Q: The target is a DUF2190 family protein from Moraxellaceae: MANTTKSAIVAVTMLAMSELIGNRFVSAKGKQATADDPIFGIVPVDAKQGESVAVEILGVGIVESGGAIERGDKVGSDAQGCAVKSETGQFIALSSASGANEPVKVLLR

The starting antibody Fv, with heavy (H:) and light (L:) chains each numbered sequentially, is: VH: QVQLKESGPGLVAPSQSLSITCTVSGLSLTKSQENWVRQPPGKGLEWLGMIYPNGTTAYNSTLKSRLSISKDNSKSQIFLKMNSLQTIDDARYYCVRITPSTGQERYWGQGTLVTVSA VL: QAVVTQESALTTSPGETVTLTCRSSTGAVTTGHWPNWVQEKPDHLFTGLIGATSNRNPGVPARFSGSLIGDKAALTITGAQTEDEAIYFCALRYSGQWVFGGGTKLTVL

Structure prediction before any mutation:
Amino acid sequence: MANTTKSAIVAVTMLAMSELIGNRFVSAKGKQATADDPIFGIVPVDAKQGESVAVEILGVGIVESGGAIERGDKVGSDAQGCAVKSETGQFIALSSASGANEPVKVLLR
Amino acid sequence: QVQLKESGPGLVAPSQSLSITCTVSGLSLTKSQENWVRQPPGKGLEWLGMIYPNGTTAYNSTLKSRLSISKDNSKSQIFLKMNSLQTIDDARYYCVRITPSTGQERYWGQGTLVTVSA
Amino acid sequence: QAVVTQESALTTSPGETVTLTCRSSTGAVTTGHWPNWVQEKPDHLFTGLIGATSNRNPGVPARFSGSLIGDKAALTITGAQTEDEAIYFCALRYSGQWVFGGGTKLTVL
Repeated sequence: MANTTKSAIVAVTMLAMSELIGNRFVSAKGKQATADDPIFGIVPVDAKQGESVAVEILGVGIVESGGAIERGDKVGSDAQGCAVKSETGQFIALSSASGANEPVKVLLR
Repeated sequence: QVQLKESGPGLVAPSQSLSITCTVSGLSLTKSQENWVRQPPGKGLEWLGMIYPNGTTAYNSTLKSRLSISKDNSKSQIFLKMNSLQTIDDARYYCVRITPSTGQERYWGQGTLVTVSA
Repeated sequence: QAVVTQESALTTSPGETVTLTCRSSTGAVTTGHWPNWVQEKPDHLFTGLIGATSNRNPGVPARFSGSLIGDKAALTITGAQTEDEAIYFCALRYSGQWVFGGGTKLTVL
């Protein structure tokens, strides 16, 4: 039988340390992730600096693409917190994007 | 050359539905995001929604319950449907390629005027 | 809900440099908001000028440039011409949605 006792998404509350744009990666510093940041999770909605926001850290999340992505690609953040194909990416794409600014499912671990 | 042409009904009675077709040439809808924008007479622009290459849609949150966007890739057509029109919905409706991406051009159609009157 | 604010009107003269601004109610405008600029001329003729903050459409004159200045996106016309008299809209992207500013009427006398 499937693991019905676990949620597909686990989220934790974080204080936004900058404006956060929804459906993008966020760093553990509470700022929108850049290419050099370790990614903490996905912020699912916009947040102003100083607001508390739920950040998705485990499960399947939706993130805006920064370029073309194929299902199965490793993905990390670009400079805007969008998902891009990356050989060192932390996450696995579960759907495809034909270019930038498309919704992509990613497996957060 | 990329060309976007809107075709709509012109005049619509209150409470009726609006259907507008955008015919696209010079561009593949399997690789392009397309948007709908309107401009009421003498006023600014309002983004209505969009459709992604894979058919996923996004809508202006204030209008979402009344909007439906779809497309037919083989006919190079994008469709806007809006329900329950009122006179506040008078506007010129545009099919628009607005993309944040640096590698793609931004294009606007000529727009089609829609008037809601009894 | 985000509000995008522009000057309602500006006046310049041929040959002068004029800068139009685009402000976000959510905080500073960043490249992650993907600032876009569009020109409206009579009769309802819309021409896309700039996307991704500073990326000029092919065929748009080089006198048009886009940037971030302070907390705002900016459109600068260096050496304005009488044909630049128009309404200029900016658009900012938030969580997959576009929000337009109210437009700036530029008069060139």

A: All structures and outcomes here come from a structural model, so they are plausible predictions that no measurement has verified.

Q: With L:Y94H in CDR-L3, does the binder still hold onto the target as well as before?

A: No, it is predicted to hold on less well. L:Tyr94 only grazes the target's Glu19 and Asp46. Histidine hydrogen-bonds to Asp46, and the L:Ala28 backbone to Glu19, but H:Thr56 loses its packing against target Pro103. Extra hydrogen bonds evidently do not guarantee a better design.

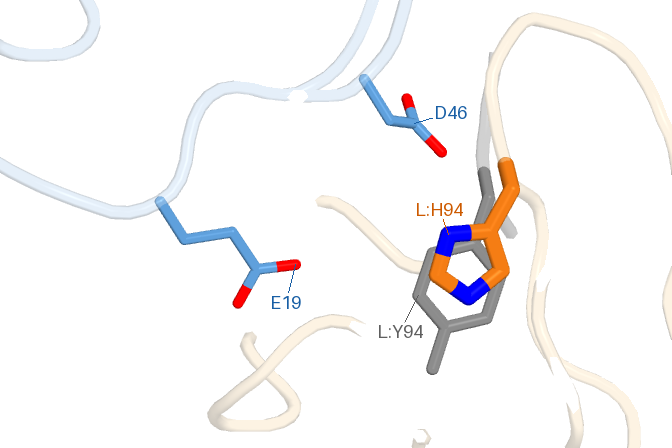
L:Y94H near Glu19 and Asp46, with the old side chain gray, the new one orange and target residues blue. Dashes in these pictures mark polar contacts in a single prediction; the text goes by what most predictions agree on, which may be fewer bonds.

Q: Say whether L:R93N, in the same loop, hurts or helps binding.

A: It hurts badly in the model. L:Arg93 forms a salt bridge with target Glu64 and a hydrogen bond to the Asn101 backbone. With the shorter, neutral asparagine, no reliable pose emerges, suggesting that arginine's reach and charge anchor the loop.

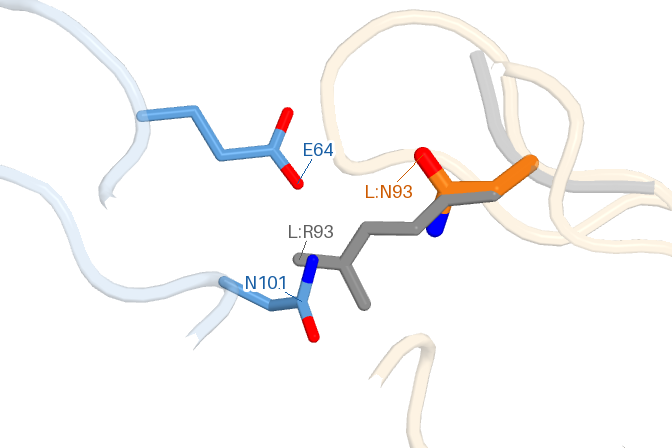
L:R93N overlaid on the parent's pose, with Glu64 and Asn101.

Q: Does L:S95H, also in CDR-L3, help or hurt?

A: It is predicted to hurt greatly. L:Ser95 nestles against target Gly22 and hydrogen-bonds to its backbone and to Asp46. The histidine variant cannot be placed with confidence, perhaps because a ring cannot reproduce those short-range bonds.

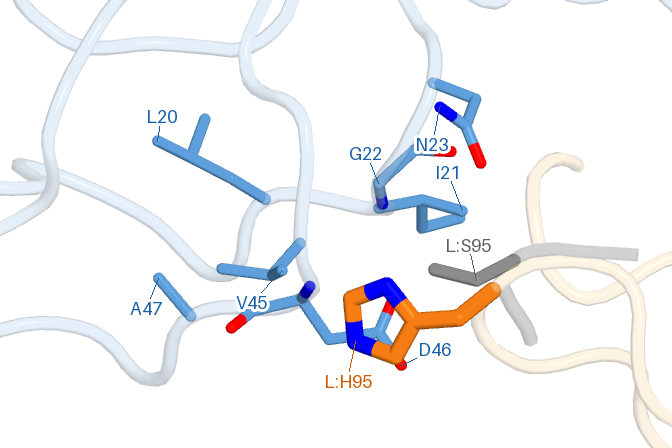
L:S95H overlaid on the parent's pose, with Gly22, Asn23 and Asp46.

Q: What is your best estimate of whether L:S95N strengthens, weakens or preserves binding?

A: It weakens it sharply, by this estimate. Asparagine can also form hydrogen bonds, yet the pose becomes uncertain. Bridging Gly22 and Asp46 seems to need serine's particular geometry.

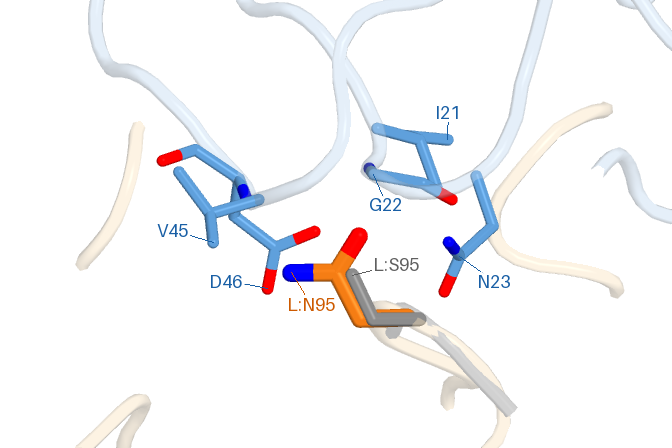
L:S95N overlaid on the parent's pose, with Gly22, Asn23 and Asp46.

Q: How does L:T26H in CDR-L1 alter the interaction?

A: The predicted interaction is enhanced. L:Thr26 touches and hydrogen-bonds to target Glu19. Histidine gives up that bond but packs against both Glu19 and Lys48, while L:Tyr94 settles against Asp46. The broader contact probably outweighs the lost bond. This candidate becomes the parent sequence.

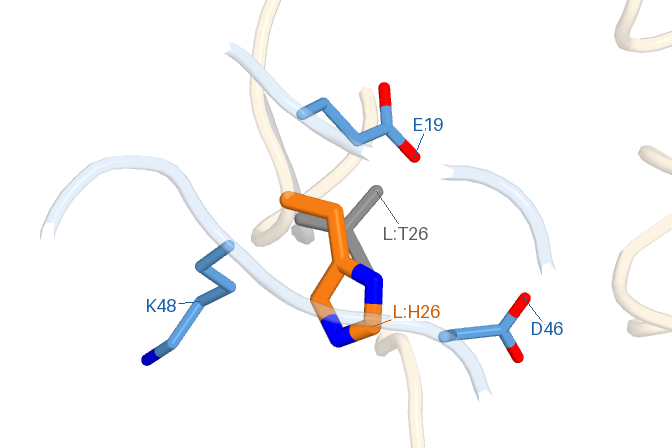
L:T26H with Glu19, Asp46 and Lys48.

Q: Is combining H:S101Q in CDR-H3 with L:H33F in CDR-L1 deleterious to binding?

A: Yes, it is predicted to be severely deleterious. In the parent, H:Ser101 just brushes target Ala100 and Asn101, while L:His33 hydrogen-bonds to Glu19 and rests on Ile21. The candidate has no dependable pose. Phenylalanine cannot make histidine's hydrogen bond, which is a plausible cause, but either mutation could be responsible.

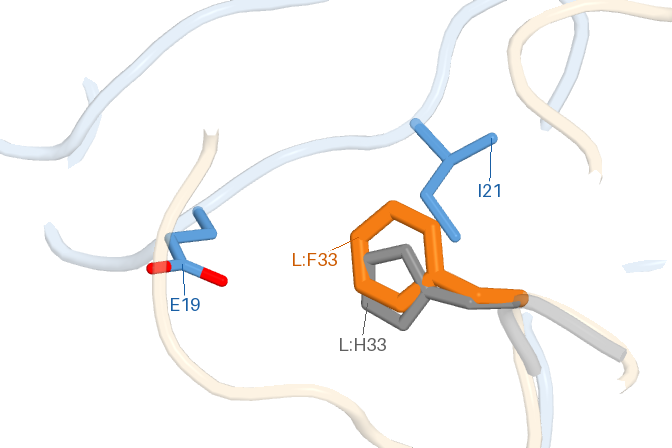
L:H33F with Glu19 and Ile21.

Q: With H:P100G in CDR-H3 and L:G32P in CDR-L1, does the binder hold on as well as before?

A: No, its predicted hold is far poorer. H:Pro100 packs against target Asn101, whereas glycine makes no lasting contact. L:Pro32 keeps glycine's backbone hydrogen bond to Arg24 and packs against Gln80, as L:Thr31 and L:Trp34 now do. However, L:Ser95 loses its packing on Gly22, and L:Arg93 comes close to the similarly charged Arg24. These costs may outweigh the gains, though neither mutation can be singled out.

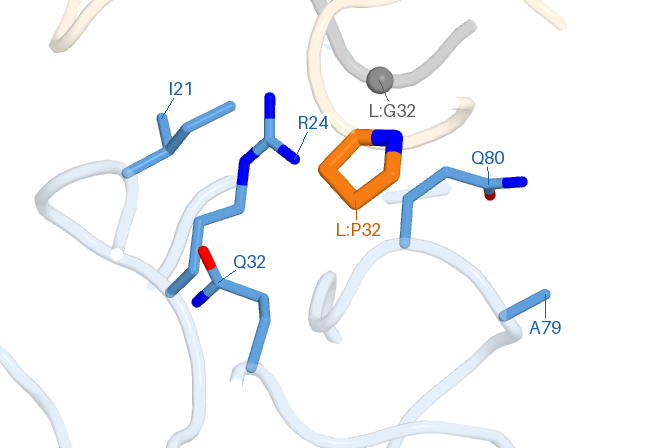
L:G32P with Ile21, Arg24 and Gln80.

Q: Say whether L:S95N hurts or helps now that the parent sequence carries L:His26.

A: It again hurts badly in the model. Serine's bonds to Gly22 and Asp46 give way to an uncertain pose, so L:His26 does not compensate.

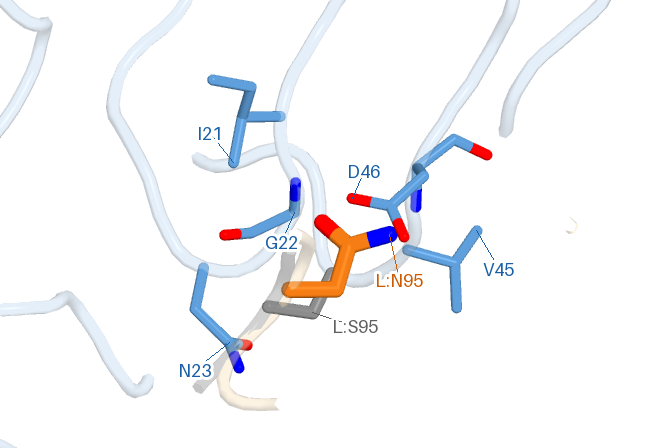
L:S95N overlaid on the L:His26 parent's pose, with Gly22, Asn23 and Asp46.

Q: Does L:S95Y help or hurt?

A: It is predicted to hurt, though less than histidine or asparagine. Tyrosine packs against target Gly22, Asn23 and Asp46, and L:Trp34 gains a hydrogen bond to Glu64. But both of serine's hydrogen bonds vanish, and L:His26 leaves Lys48. Since this large ring is accommodated, lost bonding seems a better explanation at this position than size alone.

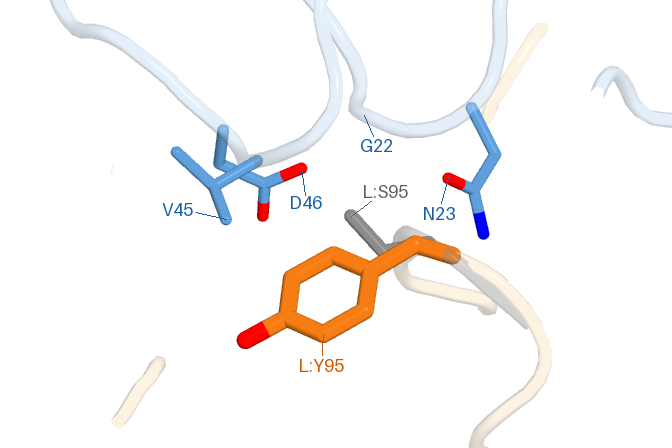
L:S95Y with Gly22, Asn23 and Asp46.

Q: Would you estimate that L:G32N strengthens, weakens or preserves binding?

A: It weakens it greatly, by this estimate. L:Gly32 hydrogen-bonds to target Arg24 through its backbone, and with asparagine no convincing pose is found. A side chain may disturb the loop shape that presents this backbone.

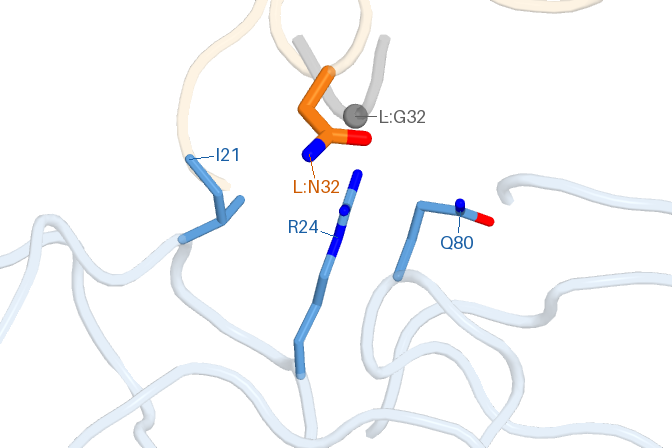
L:G32N with Ile21, Arg24 and Gln80.

Q: How does pairing H:Y59I in CDR-H2 with L:Y94H alter the interaction?

A: The predicted interaction is greatly diminished. H:Tyr59 has no persistent contact with the target, while L:Tyr94 packs against Asp46. With both replaced, the pose is unreliable. L:Y94H is already unfavorable alone in the starting design, but the contacts do not reveal what H:Y59I adds.

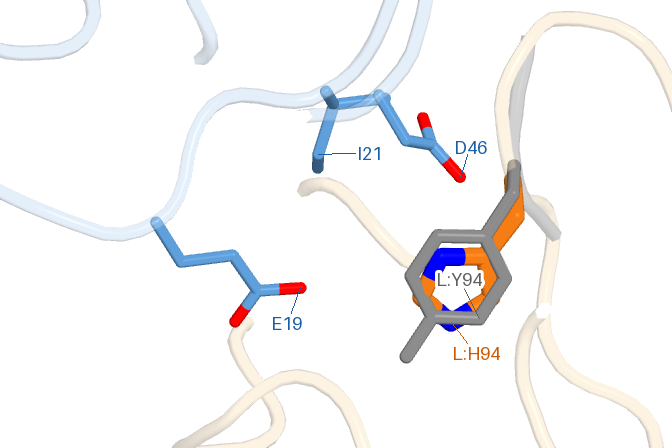
L:Y94H with Glu19, Ile21 and Asp46.

Q: Is H:Y52E in CDR-H2 deleterious to binding?

A: Yes, strongly so in the model. H:Tyr52 lies against target Glu102 and Pro103, and the glutamate variant has no trustworthy pose. It probably suffers both from losing the ring and from bringing a negative charge near Glu102.

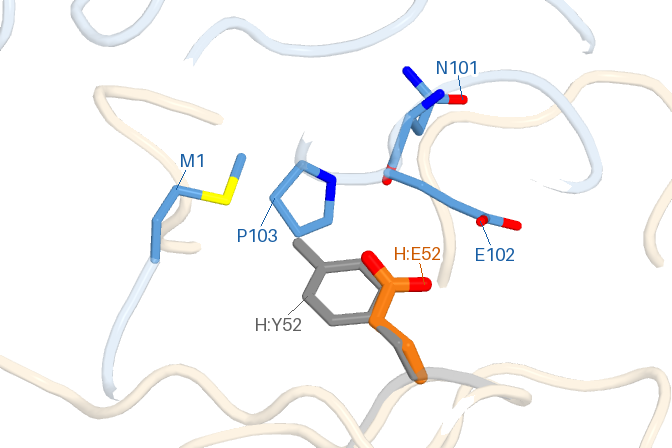
H:Y52E overlaid on the parent's pose, with Asn101, Glu102 and Pro103.

Q: Does the binder hold on as well as before with H:T57M in CDR-H2 and L:G32Y?

A: No, it is predicted to hold on much less well. H:Thr57 makes no consistent target contact, whereas L:Gly32 bonds to Arg24. The candidate cannot be placed reliably. Given the asparagine result, losing glycine is the likelier cause, although the effects are not separated.

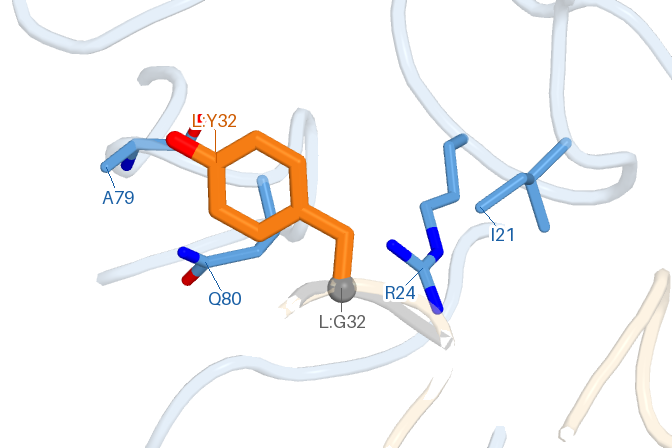
L:G32Y overlaid on the parent's pose, with Ile21, Arg24 and Gln80.

Q: Say whether L:G32D hurts or helps binding.

A: It is predicted to hurt severely. Aspartate could in principle pair with target Arg24, yet the backbone bond gives way to an uncertain pose. The loop's shape seems to matter more here than a complementary charge.

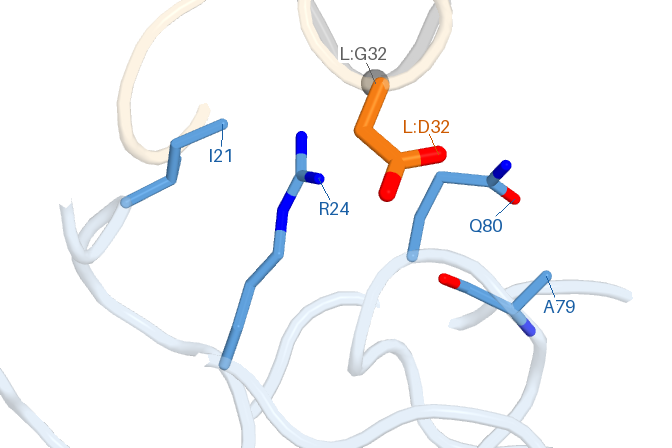
L:G32D overlaid on the parent's pose, with Ile21, Arg24 and Gln80.

Q: Do H:Q33Y in CDR-H1 and H:R106S in CDR-H3 together help or hurt?

A: They help, according to the model. In the parent, H:Gln33 hydrogen-bonds to the backbone of target Asn101. Tyrosine bonds to the Ala100 backbone instead and packs against Asn101 and Glu102. H:Tyr52 also gains packing on Asn101, and H:Thr56 on target Thr4. Neither residue at H:106 makes lasting contact, so the new ring is the more visible explanation, but the gain belongs to the pair. Both mutations enter the parent sequence.

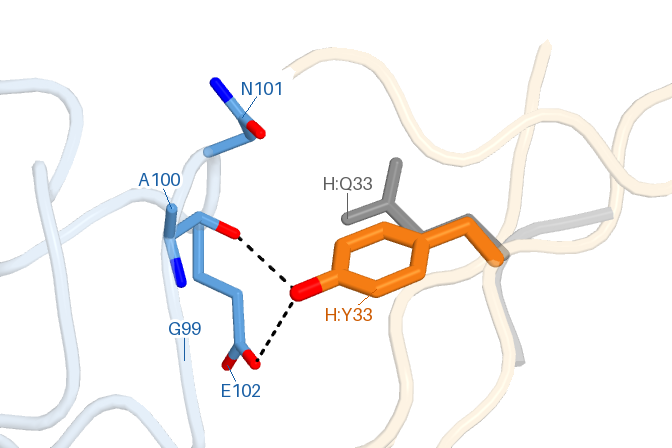
H:Q33Y with Ala100, Asn101 and Glu102.

Q: By your best estimate, does L:Y94L strengthen, weaken or preserve binding?

A: It weakens it greatly, by this estimate. Leucine packs against target Asp46 as tyrosine does, while H:Thr56 loses touch with Thr4. The contacts do not explain so large a drop. Since histidine also fares worse, tyrosine may help shape the loop.

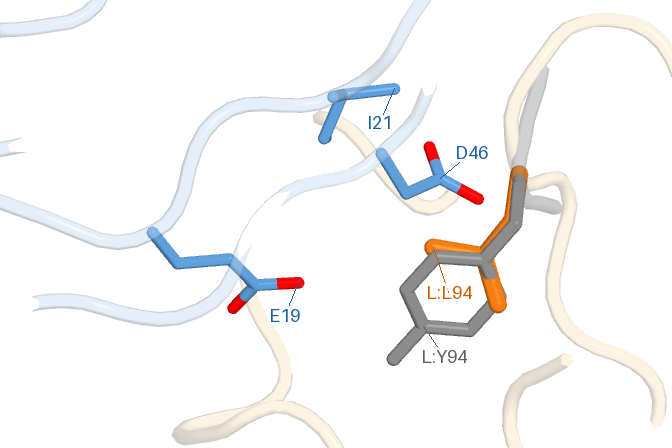
L:Y94L with Glu19, Ile21 and Asp46.

Q: How does L:G96L in CDR-L3 alter the interaction?

A: The predicted interaction is greatly enhanced. L:Gly96 has no stable contact, whereas leucine packs against target Asn23, Glu64 and Pro103, apparently covering unused surface on the strands. L:Ser95 gains a hydrogen bond to Asn23 and now bonds to Asp46 through its backbone instead of its side chain. H:Tyr33 loses its packing on Asn101, evidently an affordable cost. This becomes the parent sequence.

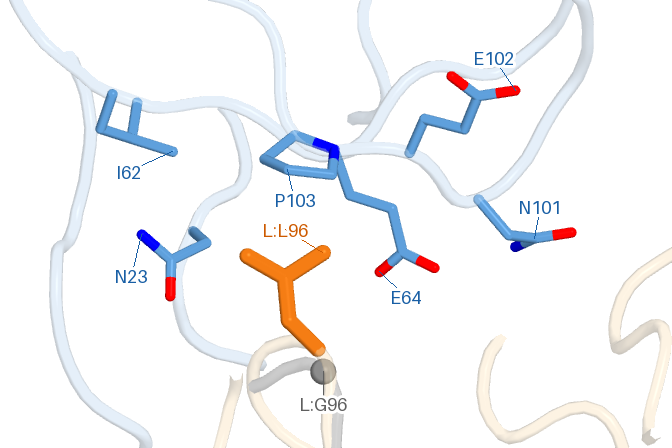
L:G96L with Asn23, Glu64 and Pro103.

Q: Is L:Y94L together with L:L96S deleterious to binding?

A: Yes, it is predicted to be highly deleterious. L:Leu94 still packs against target Asp46, but L:Ser96 only skims Asn23 and Glu64 and misses Pro103. L:Ser95 gains hydrogen bonds to Asp46 while losing the one to Asn23. The lost leucine packing probably matters, but L:Y94L is damaging alone in the previous parent, so both may contribute.

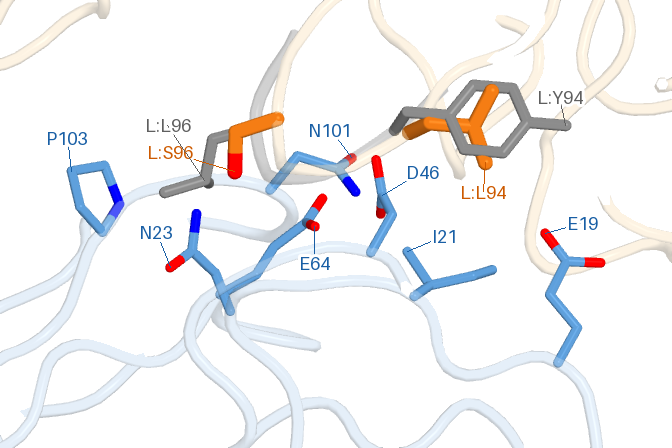
L:L96S and L:Y94L with Asn23, Asp46, Glu64 and Pro103.

Q: Which design is best overall?

A: The one carrying L:T26H, H:Q33Y, H:R106S and L:G96L. It is predicted to be far better than the start, with a confidently modelled interface: VH: QVQLKESGPGLVAPSQSLSITCTVSGLSLTKSYENWVRQPPGKGLEWLGMIYPNGTTAYNSTLKSRLSISKDNSKSQIFLKMNSLQTIDDARYYCVRITPSTGQESYWGQGTLVTVSA VL: QAVVTQESALTTSPGETVTLTCRSSHGAVTTGHWPNWVQEKPDHLFTGLIGATSNRNPGVPARFSGSLIGDKAALTITGAQTEDEAIYFCALRYSLQWVFGGGTKLTVL

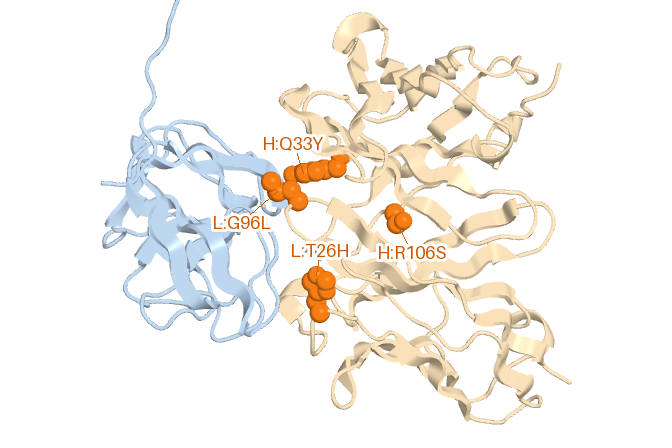
The final complex, with the target pale blue, the binder pale orange and side chains that differ from the start as orange spheres.

Q: What does this target want from a binder?

A: The predictions favor a CDR-L3 with a long, positive arginine at L:93 for target Glu64, tyrosine at L:94 against Asp46, and a small hydrogen-bonding serine at L:95 among Gly22, Asn23 and Asp46. A hydrophobic leucine at L:96, covering Asn23, Glu64 and Pro103, gives the largest modelled gain.

In CDR-L1, they favor histidine at L:26 against Glu19 and Lys48, and glycine at L:32 presenting its backbone to Arg24. L:Thr31 bonds to Gln80 and L:His33 to Glu19, though neither is changed alone.

On the heavy chain, they favor tyrosines at H:33 and H:52 along the target's Ala100 to Pro103 stretch, with H:Pro100 and H:Ser101 meeting Asn101. Of these, only H:Tyr52 is tested in isolation.

The predictions argue against an acidic residue at H:52, a side chain at L:32, and replacing L:Arg93, L:Tyr94 or L:Ser95, even when the substitute offers a new contact. They favor adding packing on uncovered target surface while leaving these anchors in place.